The target was the Holliday junction resolvase RuvC from Enemella dayhoffiae, or possibly one domain of it: MIGIDPSLTATGICTTAGDLITLRSTPTAGGLPEELARIEALTGRILAHADGADVAVIEAPSFGQSRQGGEHIRAGLWWMIVAALTHADISTVRVPPAALKKFATGRGNATKPDMRMALYQRASIDCRDDNQVDAFWLRQIGLHHLDHPDAIRLPATHLVGLAKVDWPIPDACPF

The starting design was a 66-residue minibinder: MPISPEDQIKAYTRLRGVARTAKRLGKLDIEALKKLYLEALESPEGLERLKEAYYRAVEEEKRRRQ

Co-folded model of the target and the binder:
Amino acid sequence: MIGIDPSLTATGICTTAGDLITLRSTPTAGGLPEELARIEALTGRILAHADGADVAVIEAPSFGQSRQGGEHIRAGLWWMIVAALTHADISTVRVPPAALKKFATGRGNATKPDMRMALYQRASIDCRDDNQVDAFWLRQIGLHHLDHPDAIRLPATHLVGLAKVDWPIPDACPF
Amino acid sequence: MPISPEDQIKAYTRLRGVARTAKRLGKLDIEALKKLYLEALESPEGLERLKEAYYRAVEEEKRRRQ
């Protein structure tokens, strides 16, 4: 089980061992080939951490309607990660941001400080990196779905949001 | 007796975890995995056996990391 909070500059990962890391990537002043190389390299680093994972739990992106800024690049990165996970035959679970917040805190509109506080209160982890905090909770969603022994205890009101998670639908025969 | 759609989703995801762990250990047996999955789809008892196999796979992965 791996948790992935994609970001162009500071991707949060909760590894299969439960370790919290941040994958940093610096914006380039270059053109299209350098921008593509950046997101390809970041995707490759993410996939290296996903190797041997049973499930990858990724936060769904928030897409604006504007064509300004880096929203198209963020969407491109997101789909590149999903495509790479799929090609590696890794089960991929998409989690809406409100479902992640509801799971961690009991509230769909929780703030970043609320997410950090929930991690401190429930897991005794003092993490100041919001990307790592979100990645922790993403992995916990997958652990809870499977009743994994590393799933932390949560109130039933937190688990209600799991119904909105895009769980993999089984084929008739997986072999 | 068929299991619920929710339990089918869990069984599928657990089976893939069991298979990946078995492959990493050089113990992959496709026919055993097919039998385990089909039994899980047929009854609550089969579903429990798959859950137990998943827990064994989790513990084996933890040992390899230590």

The site was mostly loop, taking in target residues Gly52 to Val55, Asp89 to Val93, His145 to Asp150 and the proline-rich tail from Trp167 to Phe175. The binder's first helix ran across it, the second met the tail, and the third lay along target Leu146 to Asp150. All structures and binding effects here were computed, not measured.

The first mutant changed Ile9 to Arg in helix 1 and was predicted to bind about as well as the start. Isoleucine had only grazed the target, whereas arginine lay against target Trp167 and Ile169 and hydrogen-bonded to the Trp167 backbone. These contacts brought no evident benefit, and the start remained the running best.

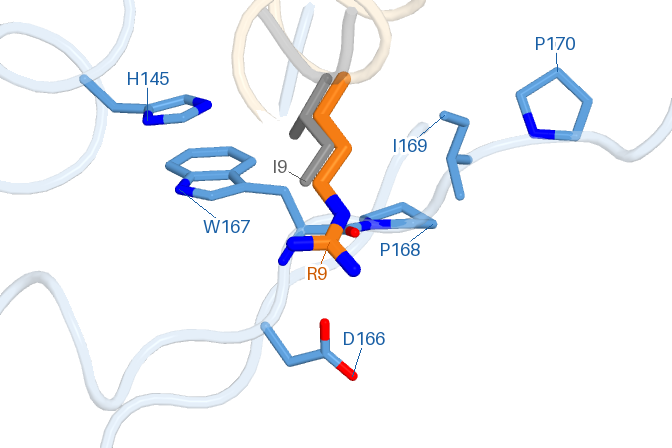
Ile9 to Arg near target Trp167 and Ile169, with the old side chain gray, the new one orange and target residues blue. These views use one predicted model apiece and draw its polar contacts as dashes; the discussion ignores those that don't recur across predictions.

Modeling suggested that, with Tyr12 to Trp in helix 1 and Tyr37 to Asn in helix 2, the binder lost affinity. Both tyrosines had rested on target Pro174, and Tyr12 also on Pro170. The mutant could not be placed reliably, so its contacts and each mutation's share of the loss were unknown.

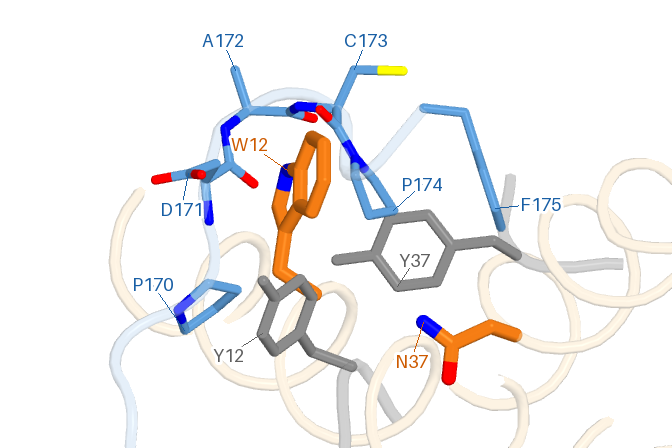
Tyr12 to Trp and Tyr37 to Asn, laid onto the earlier design's pose, near target Pro170 and Pro174.

The Thr13 to Tyr mutant, in helix 1, was predicted to perform far better than the running best. Threonine had reached only target Leu146. Tyrosine also packed against target Val55, Ser91, Trp167 and Pro168, and hydrogen-bonded to the Pro168 backbone. Its ring probably filled a largely nonpolar space while its hydroxyl anchored it. This became the running best.

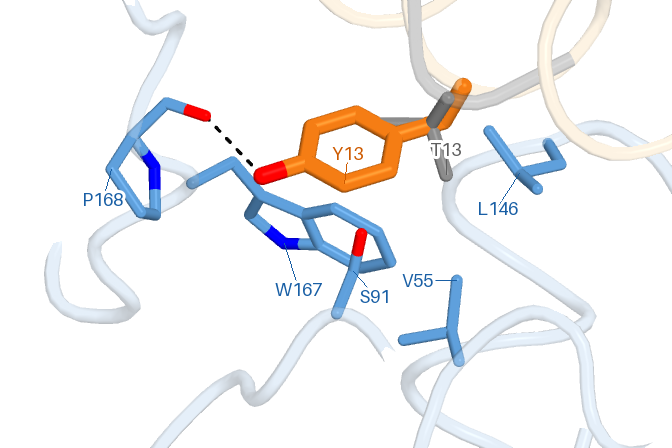
Thr13 to Tyr among target Val55, Ser91, Leu146, Trp167 and Pro168.

For the neighboring Arg14 to Trp, the predicted change in binding was an increase. Tryptophan gave up a salt bridge to target Asp147 but kept both the packing on target Leu146 and the hydrogen bond to its backbone. A broad ring may cover that leucine better than a flexible, charged chain. The mutation was carried forward.

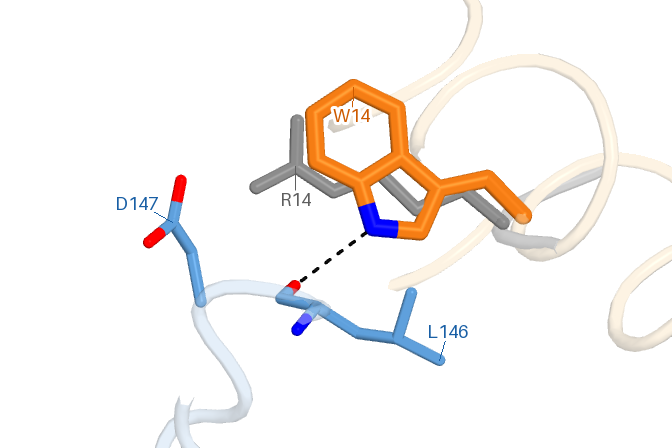
Arg14 to Trp beside target Leu146 and Asp147.

In silico, the Tyr12 to His mutant's affinity declined relative to the running best. Histidine still met target Pro170 and Pro174 but no longer Ile169, and binder Arg16 lost its hydrogen bond to target Ser91. The smaller, more polar ring seemed a poorer cover for this nonpolar stretch.

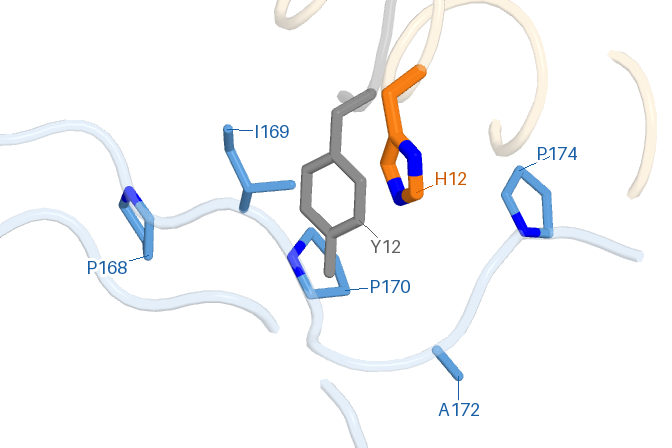
Tyr12 to His near target Ile169, Pro170 and Pro174.

Ala19 to Tyr, in helix 1, was predicted to leave binding essentially unchanged. Tyrosine packed against target Phe175, which alanine had only brushed. Binder Leu15, Ile30 and Leu33 had attended that ring from the start, so more cover may have added little. The mutation was not kept.

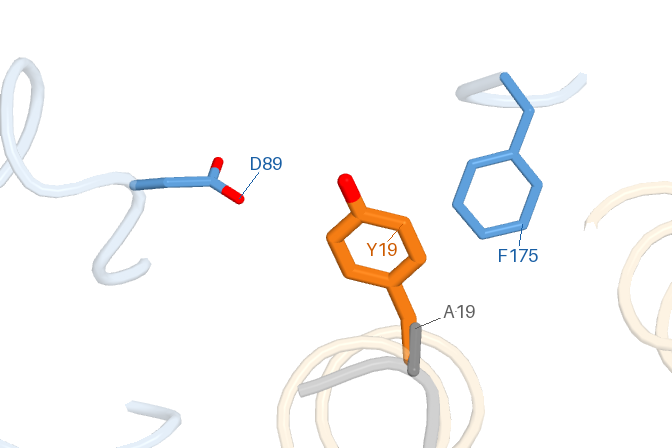
Ala19 to Tyr near target Asp89 and Phe175.

Modeling suggested that, upon Lys10 to Leu and Tyr13 to Gln, the binder lost much of its affinity. Leucine traded a salt bridge to target Asp147 for packing on target His145 and Leu146. Glutamine hydrogen-bonded to target Ser91 and touched Leu146, but lost Val55, Trp167, Ile169 and the Pro168 bond. Removing the ring was a plausible cause, though neither mutation was tested alone.

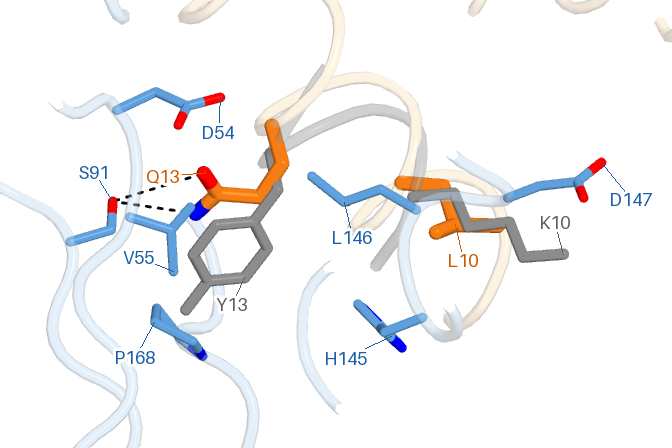
Lys10 to Leu and Tyr13 to Gln near target Val55, Ser91, His145, Leu146, Asp147 and Pro168.

The Arg20 to Asn mutant, in helix 1, performed on a par with the running best in the predictions. Arginine had lain against target Ala53 and Asp54. Asparagine hydrogen-bonded to Asp54, and binder Arg24 gained a salt bridge to it, perhaps making up for the lost packing. Arg20 stayed.

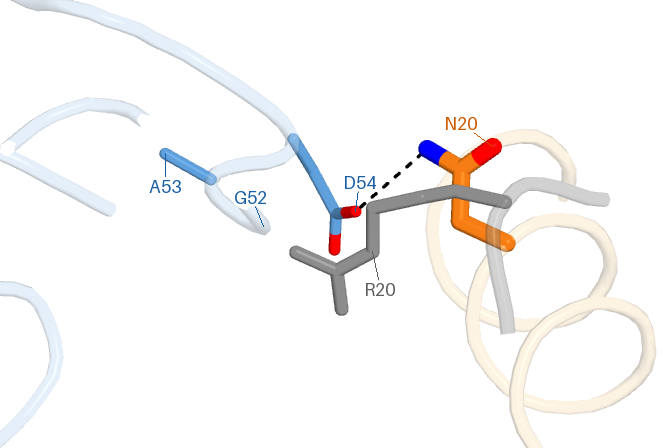
Arg20 to Asn beside target Gly52, Ala53 and Asp54.

For Trp14 to Gln with Gly17 to Ala, both in helix 1, the computed change in binding was a decrease. Glutamine kept the hydrogen bond to the target Leu146 backbone but no longer packed on that residue. Alanine, like glycine, scarcely reached target Asp54. The lost packing may have mattered, but the two effects could not be separated.

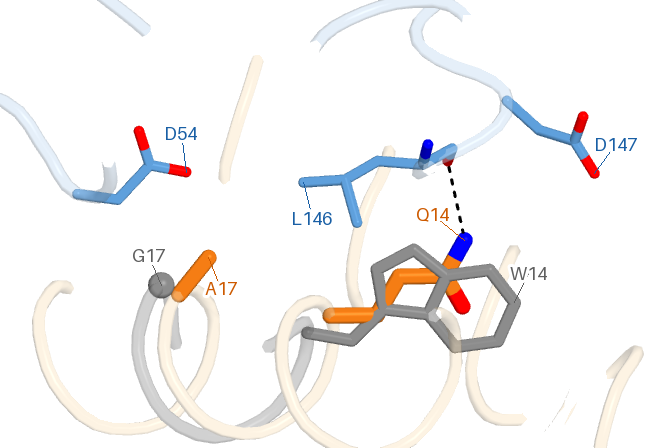
Trp14 to Gln and Gly17 to Ala near target Asp54, Leu146 and Asp147.

In silico, combining Ile9 to Arg with Arg65 to Lys, at the end of helix 3, improved affinity over the running best. Arg9 kept isoleucine's contact with target Trp167, gave up Ile169 and gained a backbone hydrogen bond with target His145. Lys65 rested on target Ala17 instead of Thr16. Elsewhere, binder Tyr13 reached target Val93 and binder Lys51 paired with target Asp147. Arg9 alone had made no difference in the starting design, so the gain could have come from Lys65, the pair or the changed background. Both were carried forward.

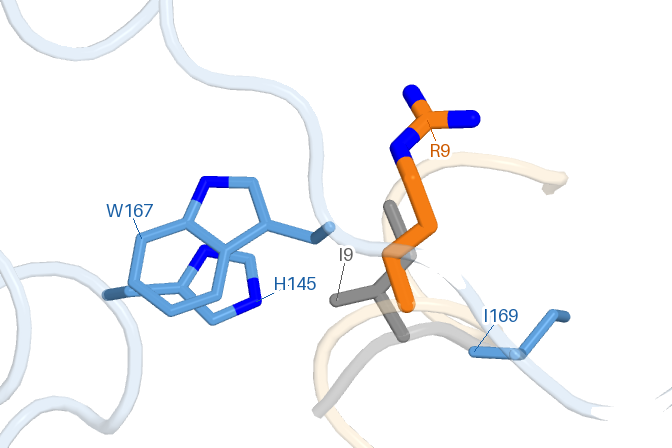
Ile9 to Arg near target His145, Trp167 and Ile169.

Tyr13 to Met with Arg64 to His, the latter in helix 3, was predicted to make a far poorer binder. Methionine kept much of the nonpolar packing but lost target Ser91, Val93 and the hydrogen bond to Pro168. Neither residue at binder position 64 held a steady target contact. This pointed toward position 13 without isolating it.

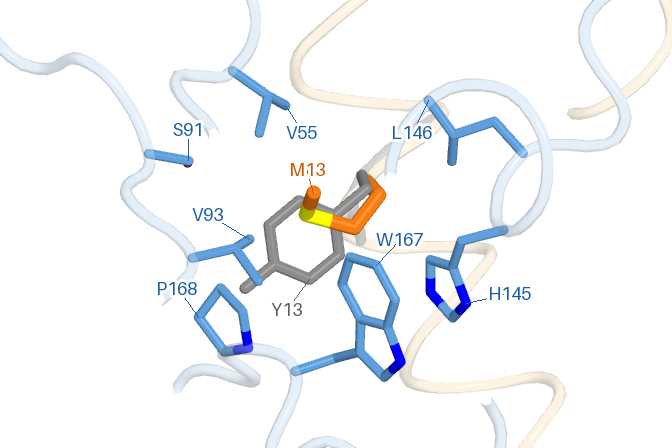
Tyr13 to Met among target Val55, Ser91, Val93, Leu146, Trp167 and Pro168.

Modeling suggested that, upon Tyr12 to Gln and Lys51 to Arg in helix 3, affinity fell sharply. Glutamine kept only target Pro170, losing Ile169 and Pro174, and arginine did not maintain lysine's salt bridge to target Asp147. Either could have contributed, although the result agreed with histidine's in suggesting that position 12 needed tyrosine's broad face.

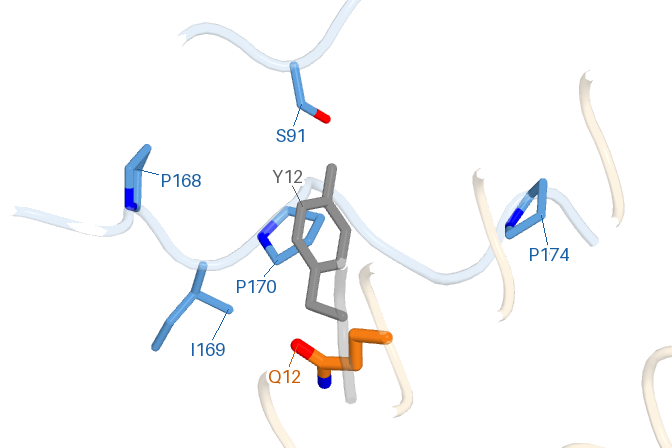
Tyr12 to Gln near target Ile169, Pro170 and Pro174.

The Val58 to Gln mutant, in helix 3, was predicted to perform far worse than the running best. Valine had sat against target His148 and Pro149, while glutamine only skimmed target Met1, Asp54 and His148. Binder Tyr13 also lost target Val55 and Val93, so a compact nonpolar side chain here may help seat the whole binder.

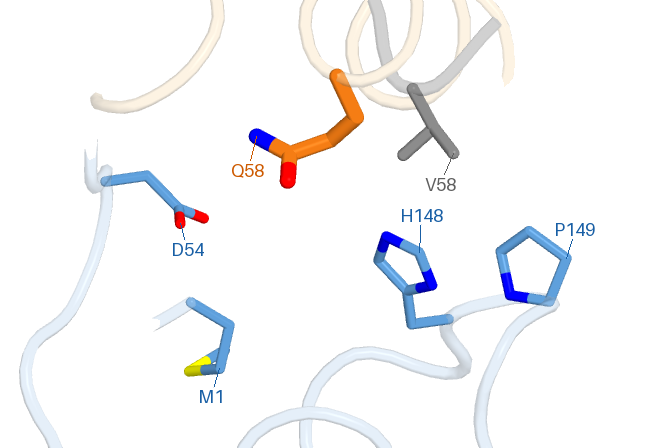
Val58 to Gln near target Met1, Asp54, His148 and Pro149.

For Arg9 to His, the predicted change in binding was a large decrease. Histidine touched target Ile169 but lost the Trp167 packing and the His145 hydrogen bond. Isoleucine and arginine had both reached Trp167 in the improved designs, which suggested that this contact mattered.

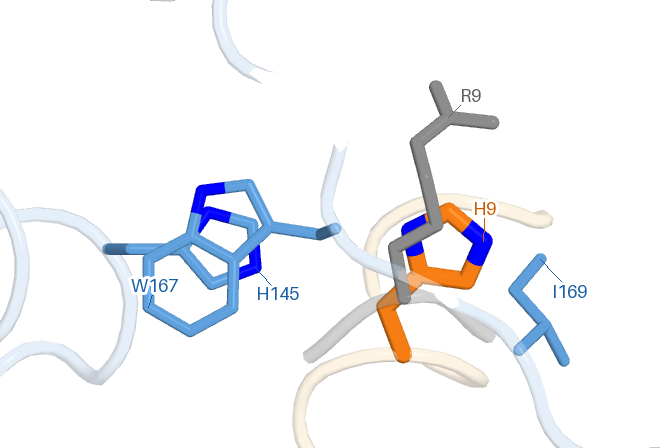
Arg9 to His near target His145, Trp167 and Ile169.

In silico, the Arg20 to Lys mutant's affinity declined. In this running best, arginine formed a salt bridge with target Asp54 and hydrogen-bonded to the target Gly52 backbone. Lysine lost both, merely lying against Asp54 and bonding to the target Asp89 backbone. Since asparagine had been tolerated earlier, hydrogen-bond geometry near Asp54 may matter more than charge.

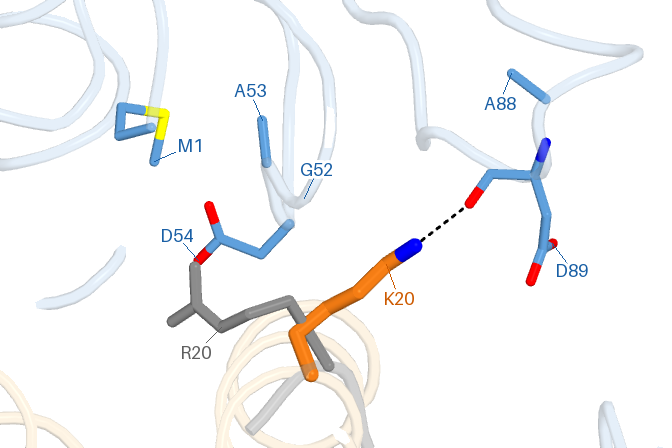
Arg20 to Lys near target Gly52, Asp54 and Asp89.

Against the running best, Tyr13 to Trp was predicted to leave a far poorer binder. Tryptophan still packed on target Val55, Ser91, Leu146 and Trp167, but lost Val93 and the hydrogen bond to Pro168. Threonine, glutamine and methionine had also lacked that bond, so tyrosine's shape and hydroxyl together probably suited this spot.

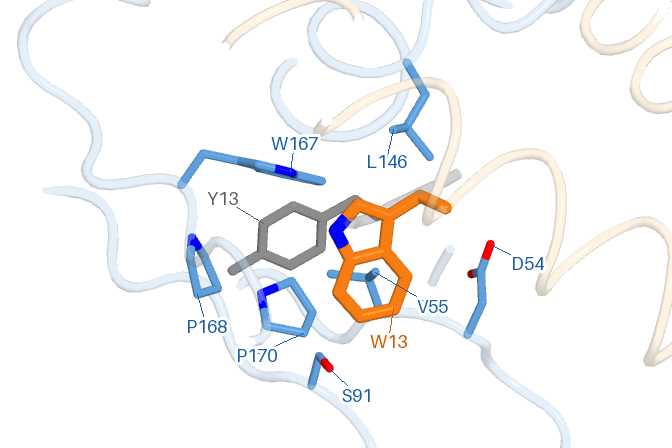
Tyr13 to Trp among target Val55, Ser91, Leu146, Trp167 and Pro168.

Modeling suggested that, upon Tyr55 to Phe in helix 3, the binder retained its affinity. Phenylalanine stayed against target Asp147 without tyrosine's hydrogen bond to its backbone, so this hydroxyl appeared dispensable. The running best was unchanged.

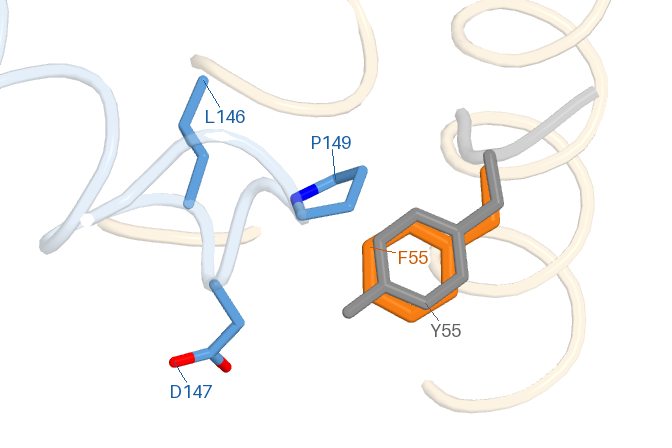
Tyr55 to Phe near target Leu146, Asp147 and Pro149.

The best design overall carried Ile9 to Arg, Thr13 to Tyr, Arg14 to Trp and Arg65 to Lys. It had a confidently modeled interface and was predicted to bind far better than the start: MPISPEDQRKAYYWLRGVARTAKRLGKLDIEALKKLYLEALESPEGLERLKEAYYRAVEEEKRRKQ

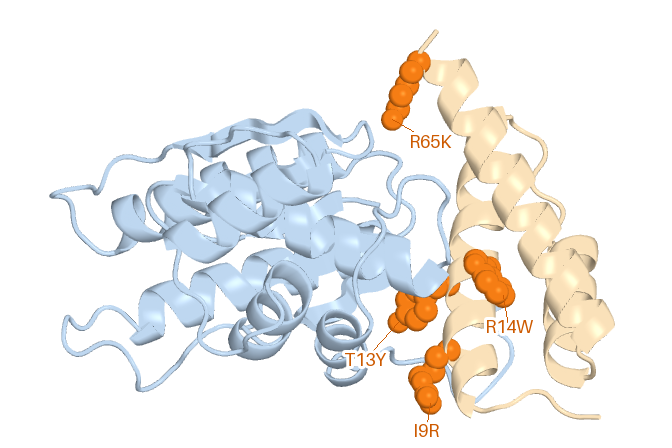
The final complex, with the target pale blue, the binder pale orange and the side chains that differ from the start as orange spheres.

Above all, the predictions favored tyrosine at binder position 13, packed among target Val55, Leu146 and Trp167 and bonded to the Pro168 backbone. Around it they favored Tyr12 on the target's tail prolines, Trp14 on target Leu146, and a small nonpolar Val58 on target His148 and Pro149. Arg9 against target Trp167 was favored in company with Lys65, and position 20 accepted arginine or asparagine beside target Asp54. Binder Arg16, which paired with target Asp89, and Leu15, Ile30 and Leu33, which surrounded target Phe175, were never varied.

The predictions argued against smaller polar residues at binder position 12, tryptophan or non-aromatic residues at 13, glutamine at 58, histidine at 9 and lysine at 20. Extra bulk at 19 and the hydroxyl at 55 made little predicted difference. Overall, they favored closely fitted nonpolar packing with well-placed hydrogen bonds to the target's backbone.